The target was a phage tail assembly protein from Rhodomicrobium.

Target sequence: MAAPAKETIYKLLVPVTFEGSERTEIKLRRVKARDIRDLEREDAGSAQTFFLISRLSGWPPEGVEEMDAADIEGVATIIEGFIGKKRPRR

Starting minibinder: MRRRHIRIMERYLASGDDEALLRRNTRALYAAYREMLAIEDELSPRDRALYEFIQGVADGIIRERDPRRAYRLTRRENLRRLAEIAAQ

Co-folded model of the target and the binder:
């Protein structure tokens, strides 16, 4: 099995503009143990999701907050794959 | 790259009560963070300390959702931390 890529590129369904530039994709590095440790200090739910997306991509709040909900779901699925856990679908 | 990134953080922490300047310096902070994120696995121990410092500041910004509040709450401690980083 080939080693996992250092980064995963997710193509956005809905482009996001921040810092004067339109973004059509978001690049996410893999989750490390220190990210999980620091994540546990955040309130559960969307706060943890936004924290992790911002940390893995380097996107500011104004970018992450403007992401389409379907794109948030898609990115969350990729992140769950990095961690390797399975969750019941909702 | 290190000197430029330290200078960016110095400017961020010197923003004071000027909201427009703070917004501009926050954008520069995130651009610097993304640059270091792209080469995270190649950073020297010295540059990793700077990277982790910038990351910690960004963590506070996303947590507060209010850049002015995040800035005011953390400015004094982050000035202290930056001085330590710059001395390495």
């Amino acid at each position: 099995m080939a080693a996992p890529a250092k980064e995963t590129i997710y193509k956005l369904l809905v482009p996001v503009t921040f810092e004067g530039s339109e973004r059509t994709e978001i690049k996410l590095r893999r989750v490390k143990a220190r990210d999980i440790r620091d994540l546990e200090r955040e309130d559960a739910g969307s706060a943890q999701t936004f924290f992790l997306i911002s940390r893995l991509s380097g996107w500011p709040p104004e970018g992450v907050e403007e992401m389409d909900a379907a794109d948030i779901e898609g990115v969350a699925t990729i992140i769950e794959g990095f961690i390797g856990k399975k969750r019941p679908r909702r | 790259m290190r000197r430029r990134h330290i200078r960016i953080m110095e400017r961020y922490l010197a923003s004071g009560d000027d909201e427009a300047l703070l917004r501009r310096n926050t954008r520069a902070l995130y651009a610097a963070y993304r640059e270091m994120l792209a080469i995270e696995d190649e950073l020297s121990p010295r540059d990793r300390a700077l990277y982790e410092f910038i990351q910690g500041v960004a963590d506070g910004i996303i947590r507060e959702r209010d850049p002015r509040r995040a800035y005011r709450l953390t400015r004094r401690e982050n000035l202290r931390r930056l001085a330590e980083i710059a001395a390495q």

None of these binders was made or tested, so the structures and the effects on binding are all predictions.

We began with R34M+I62V, which was predicted to diminish binding sharply. In the starting design, our first baseline, the binder's Arg34 reached from helix 2 to form a salt bridge with the target's Glu19 and a hydrogen bond to its Gly58 backbone. The binder's Ile62, on helix 3, rested against target Phe51, Ser54 and Pro61. Methionine lacks arginine's charge and valine is shorter than isoleucine, so either could have mattered, but the variant could not be placed reliably on the target.

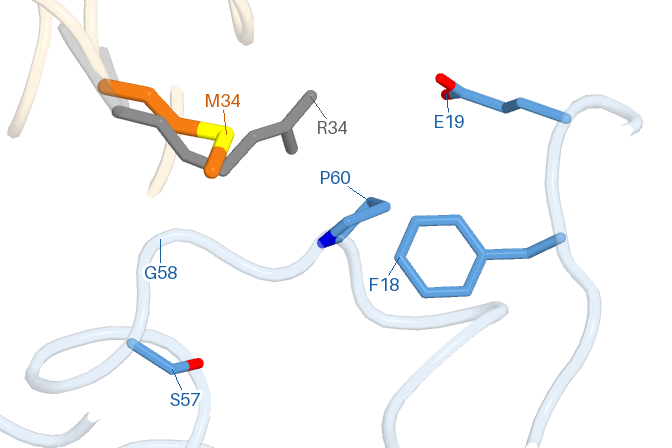
R34M beside target Glu19 and Gly58, with the old side chain in gray, the new one in orange and target residues in blue. Each close-up shows one of several predicted models, with close polar atoms joined by dashes; the text counts only contacts that most of the models share.

In round two, Y30W+E42D left predicted binding essentially unchanged. Tryptophan at binder position 30, on helix 2, covered the same target stretch as tyrosine, from Gly58 to Pro61, suggesting room for a larger ring. Neither acid at binder position 42 had a lasting partner. We kept the baseline.

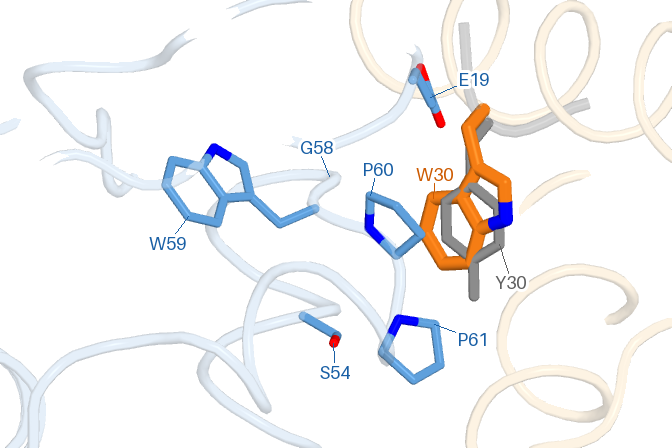
Y30W with target Gly58, Trp59, Pro60 and Pro61.

Next came R34Y+E40D+Y51F+I62V, which the calculation strongly disfavored. Besides altering binder positions 34 and 62 again, it shortened the binder's Glu40, which had paired with target Arg29, Lys32 and Arg34. It also took the hydroxyl from the binder's Tyr51, which only grazed the target. With no dependable model of the complex, we could not divide the blame.

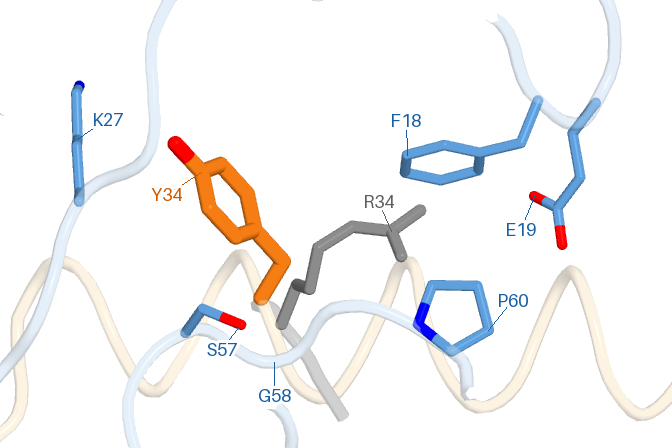
R34Y near target Glu19, Ser57 and Gly58.

Round four, Y33G+I62H, brought a large predicted loss. The binder's Tyr33 had hydrogen-bonded to the backbone of target Arg55 and leaned on Gly58. Glycine removes that side chain and tends to loosen a helix, while histidine at binder position 62 introduces a polar ring where isoleucine had met a largely nonpolar patch. Both were plausible costs, though no trustworthy placement emerged to show them.

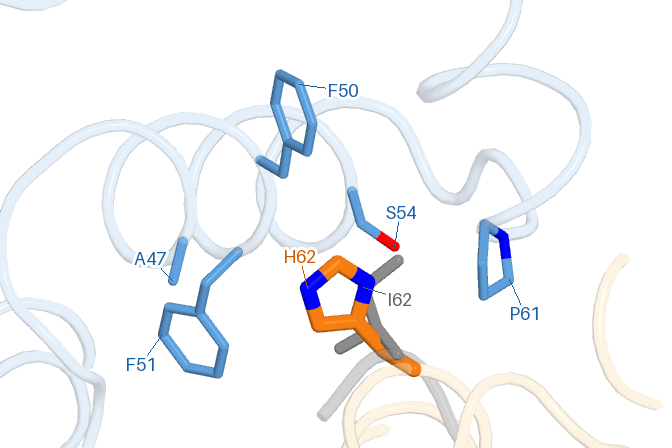
I62H beside target Phe51, Ser54 and Pro61.

In round five, L37I+Q55E was predicted to boost binding. Isoleucine at binder position 37 kept leucine's contact with target Arg29 but gave up Ser57. On helix 3, the binder's Gln55 had hydrogen-bonded to target Arg55, whereas glutamate formed salt bridges with target Arg29, Arg34 and Arg55, despite lying near Asp35. The binder's Tyr51 also gained a hydrogen bond to target Arg34. An acid among arginines was the likeliest explanation, although the replacements were not tested separately. Both entered the new baseline.

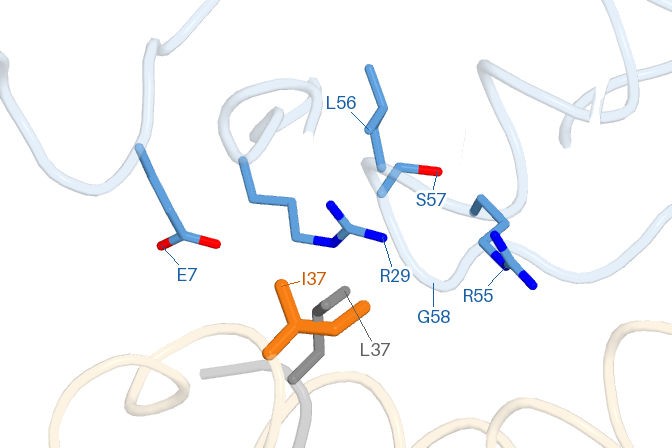
L37I near target Arg29 and Ser57.

We then tried R27N+Y30L+I37N+A38H, and the predicted loss was steep. All of these lay on binder helix 2. Asn27 still touched target Glu19, Asn37 added a hydrogen bond to target Arg29, and His38 made one to target Glu7. Leu30, however, retained only Pro60 of the target stretch that tyrosine had covered. The binder's Glu40 also lost its salt bridge to target Arg29, and helix 3 lost contacts with target Phe51 and Pro61. The new hydrogen bonds apparently did not compensate.

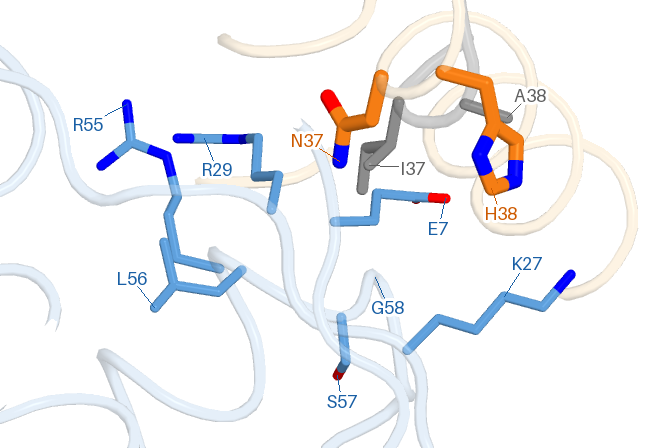
I37N and A38H near target Glu7, Lys27 and Arg29.

Round seven, R34N+R63S, was heavily disfavored by the calculation. The binder's Arg34 and Arg63 had formed salt bridges with target Glu19 and Glu42, respectively. Short, neutral side chains could supply neither the reach nor the charge, which may be why the variant found no convincing position on the target.

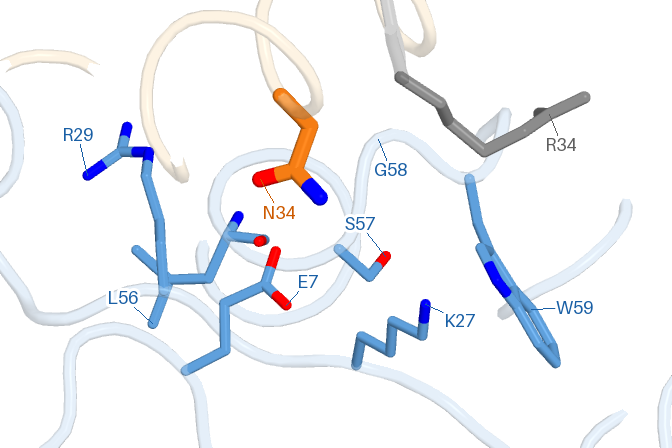
R34N near target Ser57, Gly58 and Trp59.

In round eight, E55A+R63Q was predicted to diminish binding greatly. Alanine at binder position 55 gave up glutamate's salt bridges and held no stable contact, and the binder's Tyr51 lost its hydrogen bond to target Arg34. The binder's Gln63 still reached target Glu42, but through a hydrogen bond in place of a salt bridge. This fitted an important role for Glu55 without isolating it.

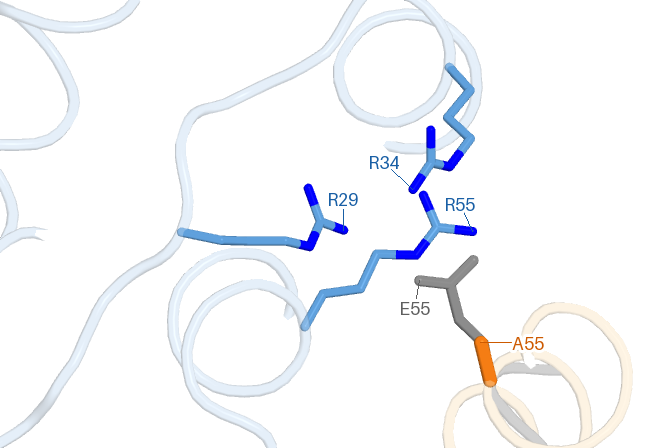
E55A facing target Arg29, Arg34 and Arg55.

Round nine combined Y30F+I37L+A38D+E40D, for a predicted loss. The binder's Phe30 kept target Trp59 and Pro60 but let go of Gly58 and Pro61, and its shorter Asp40 reached Lys32 but no longer the target's Arg29 or Arg34. Meanwhile, binder Leu37 recovered target Ser57, and binder Arg65 paired with target Glu65. The binder's Asp38 gained a salt bridge to target Lys27 at the price of sitting near Glu7. These mixed changes singled out no cause, and the baseline stayed.

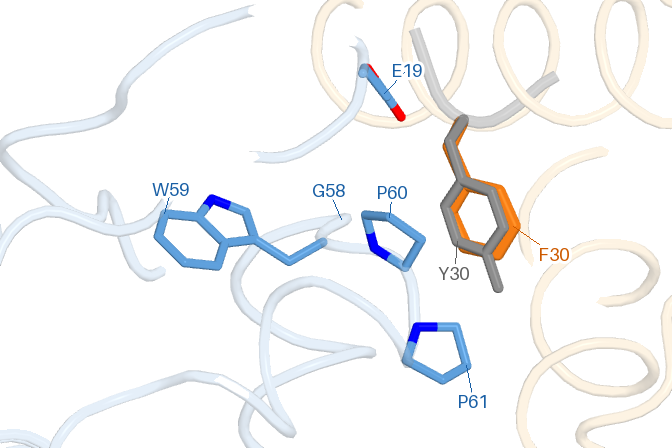
Y30F with target Gly58, Trp59, Pro60 and Pro61.

In round ten, R34A+E40Q+Y51F+I61L produced a major predicted loss. The binder's Ala34 still touched target Gly58, but the backbone hydrogen bond and the salt bridge to Glu19 were gone. Binder Gln40 traded salt bridges for contact with target Arg29 and a hydrogen bond to the Leu28 backbone. Binder Phe51 and Leu61 lost hold of target Arg34 and Pro61, respectively. The whole binder shifted, and its Asp41 parted from target Lys32, suggesting that some of the lost contacts had helped to position it.

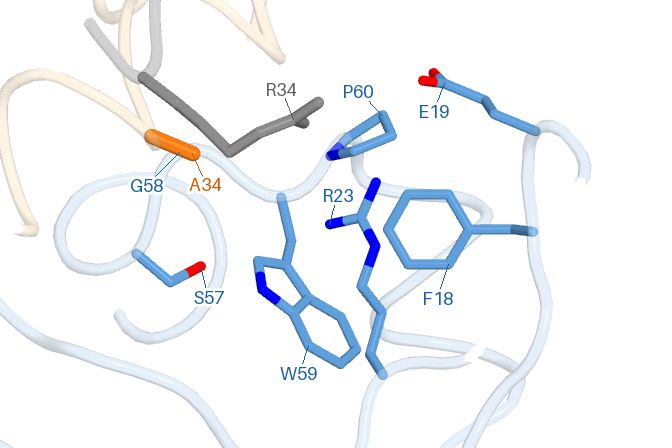
R34A near target Glu19, Arg23 and Gly58.

Round eleven, E40R+I62M, was favored by the calculation. The binder's Met62 kept target Ser54 and Pro61 and exchanged Phe51 for Phe50 and Val64, so a long, flexible, nonpolar chain may have suited that patch. Position 40 was more puzzling. Arginine gave up glutamate's salt bridges and put positive charge near target Arg29, Lys32 and Arg34, although it lay against the first two. Charge pairing did not explain the result, and Met62 may have carried a neutral or costly partner. We took both into the baseline.

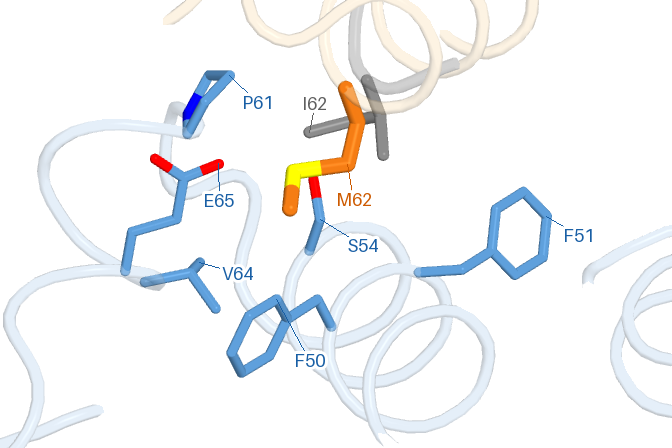
I62M among target Phe50, Phe51, Ser54, Pro61 and Val64.

In round twelve, R27N+Y30H made no appreciable difference to predicted binding. The binder's Asn27 touched target Glu19, as arginine had. Its His30 kept only target Pro60, losing Gly58 and Trp59. Broad coverage of that loop therefore seemed dispensable here, which cautioned against blaming the Leu30 and Phe30 results on reduced contact alone. Neither replacement was kept.

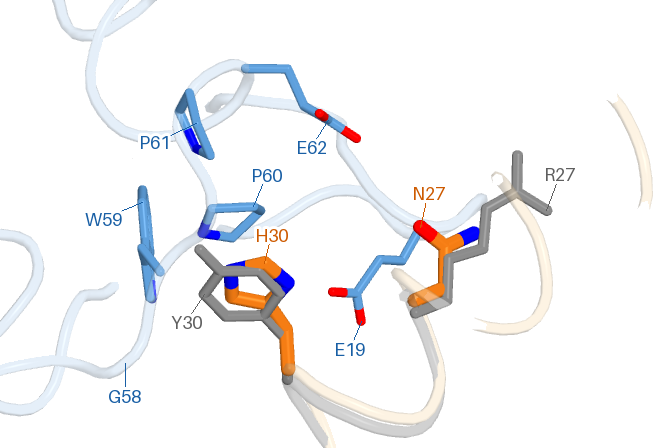
Y30H and R27N near target Glu19 and the stretch from Gly58 to Glu62.

Round thirteen, R27N+E42D+F53L+I61M, gave a predicted gain. The binder's Asn27 and Met61 preserved the contacts with target Glu19 and Pro61, and position 53 stayed clear of the target. The visible novelty was binder Asp42, which formed a salt bridge with target Lys6 where glutamate had only brushed it. That may have helped, but the same replacement had found no partner in round two, so its value could depend on the surrounding design. The whole set joined the baseline.

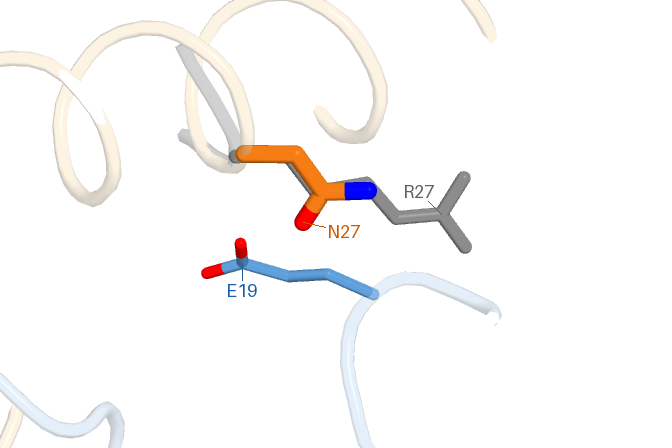
R27N beside target Glu19.

Next, Y33F+I37F+E52I+D59P was predicted to diminish binding severely. In the baseline, binder Tyr33 and Ile37 had rested on target Gly58 and Arg29, while binder Glu52 scarcely reached target Arg34. The binder's Asp59 had touched target Phe51 and paired with Arg55. Proline there would remove the charge and could distort helix 3, and a bulky ring at position 37 might crowd the interface. Without a credible complex, these remained suspicions.

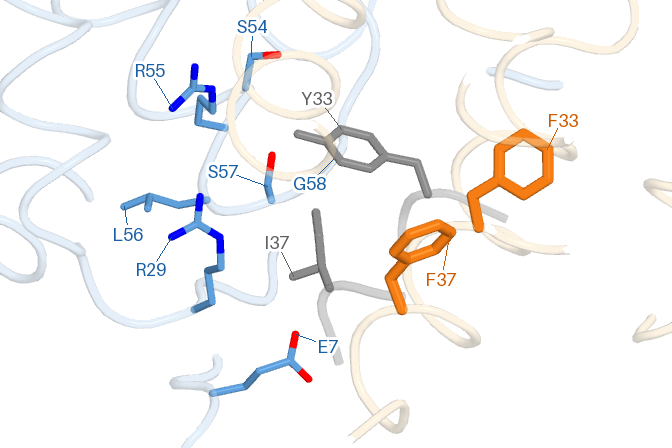
I37F and Y33F, laid onto the earlier design's pose, near target Arg29, Arg55 and Gly58.

In round fifteen, the calculation disfavored D41P+E52D. The binder's Asp41 had formed a salt bridge with target Lys32, whereas proline merely skimmed Lys6, and the neighboring binder Arg40 lost its contact with Lys32 too. Binder Asp52 did gain a salt bridge to target Arg34. Losing the hold on Lys32, perhaps with strain from proline in helix 2, seemed to outweigh that, so the baseline stood.

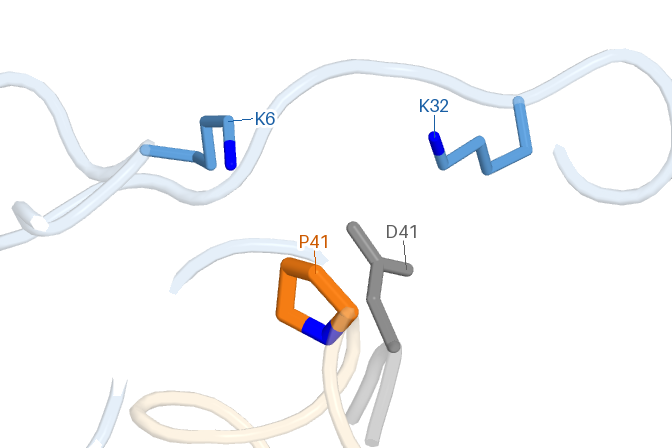
D41P near target Lys6 and Lys32.

Round sixteen, Y30V+R40H+R63Y+R65Q, came with a large predicted loss. It removed the charges through which binder Arg63 and Arg65, the latter in a loop, had paired with target Glu42 and Glu65. It also shortened the binder side chain lying against target Arg29 and Lys32, and replaced the binder's Tyr30 ring with a small branched residue less suited to a helix. The variant's placement was too uncertain to tell which mattered most.

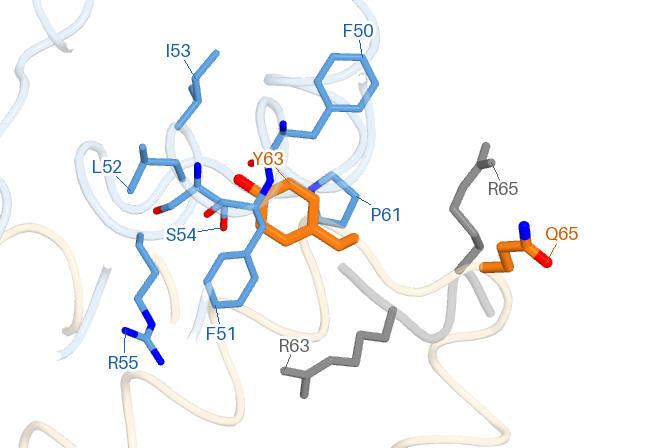
R63Y and R65Q, laid onto the earlier design's pose, near target Phe50, Phe51, Ser54 and Pro61.

The best design overall was thus the baseline from round thirteen, carrying R27N+L37I+E40R+E42D+F53L+Q55E+I61M+I62M. The calculation favored it far above the starting design and modelled its interface with confidence.

Final sequence: MRRRHIRIMERYLASGDDEALLRRNTNALYAAYREMIAIRDDLSPRDRALYELIEGVADGMMRERDPRRAYRLTRRENLRRLAEIAAQ

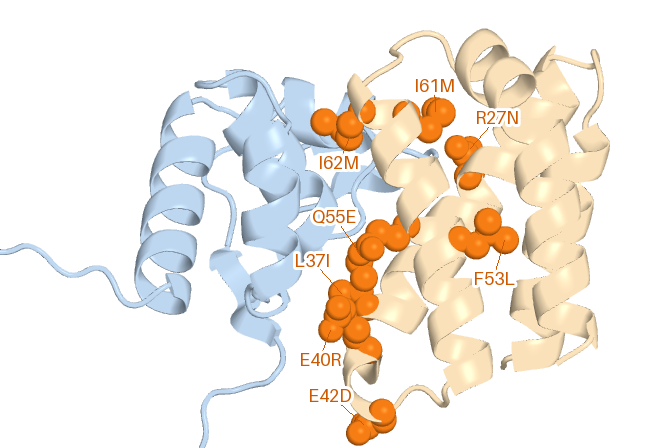
The final complex, with the target in pale blue, the binder in pale orange and side chains that differ from the start as orange spheres.

So what did this target want? Every round changed several residues, so the lessons came from patterns. On binder helix 3, the predictions favored glutamate at 55 facing target Arg29, Arg34 and Arg55, with Asp59 also engaging Arg55. They favored methionines at 61 and 62 against target Pro61, the latter reaching Phe50 as well. The preferred design also kept binder Arg63 and Arg65 opposite target Glu42 and Glu65.

On binder helix 2, they favored Arg34 for target Glu19 and the Gly58 backbone, and every variant lacking it showed a large predicted loss. Binder Tyr33 and Ile37 lay against target Gly58 and Arg29, and Asp41 and Asp42 met target Lys32 and Lys6. Binder position 30, over target Pro60, accepted tyrosine, tryptophan or histidine, all rings with a polar group. Position 40 accommodated long side chains of either charge, glutamate or arginine, though neutral glutamine appeared only in a losing variant.

The predictions argued against combinations that stripped the charge from binder positions 34, 55 or 63, put valine or histidine at 62, or introduced glycine or proline into the contacting helices. A new hydrogen bond or salt bridge was no guarantee of a predicted gain when established contacts were given up alongside it.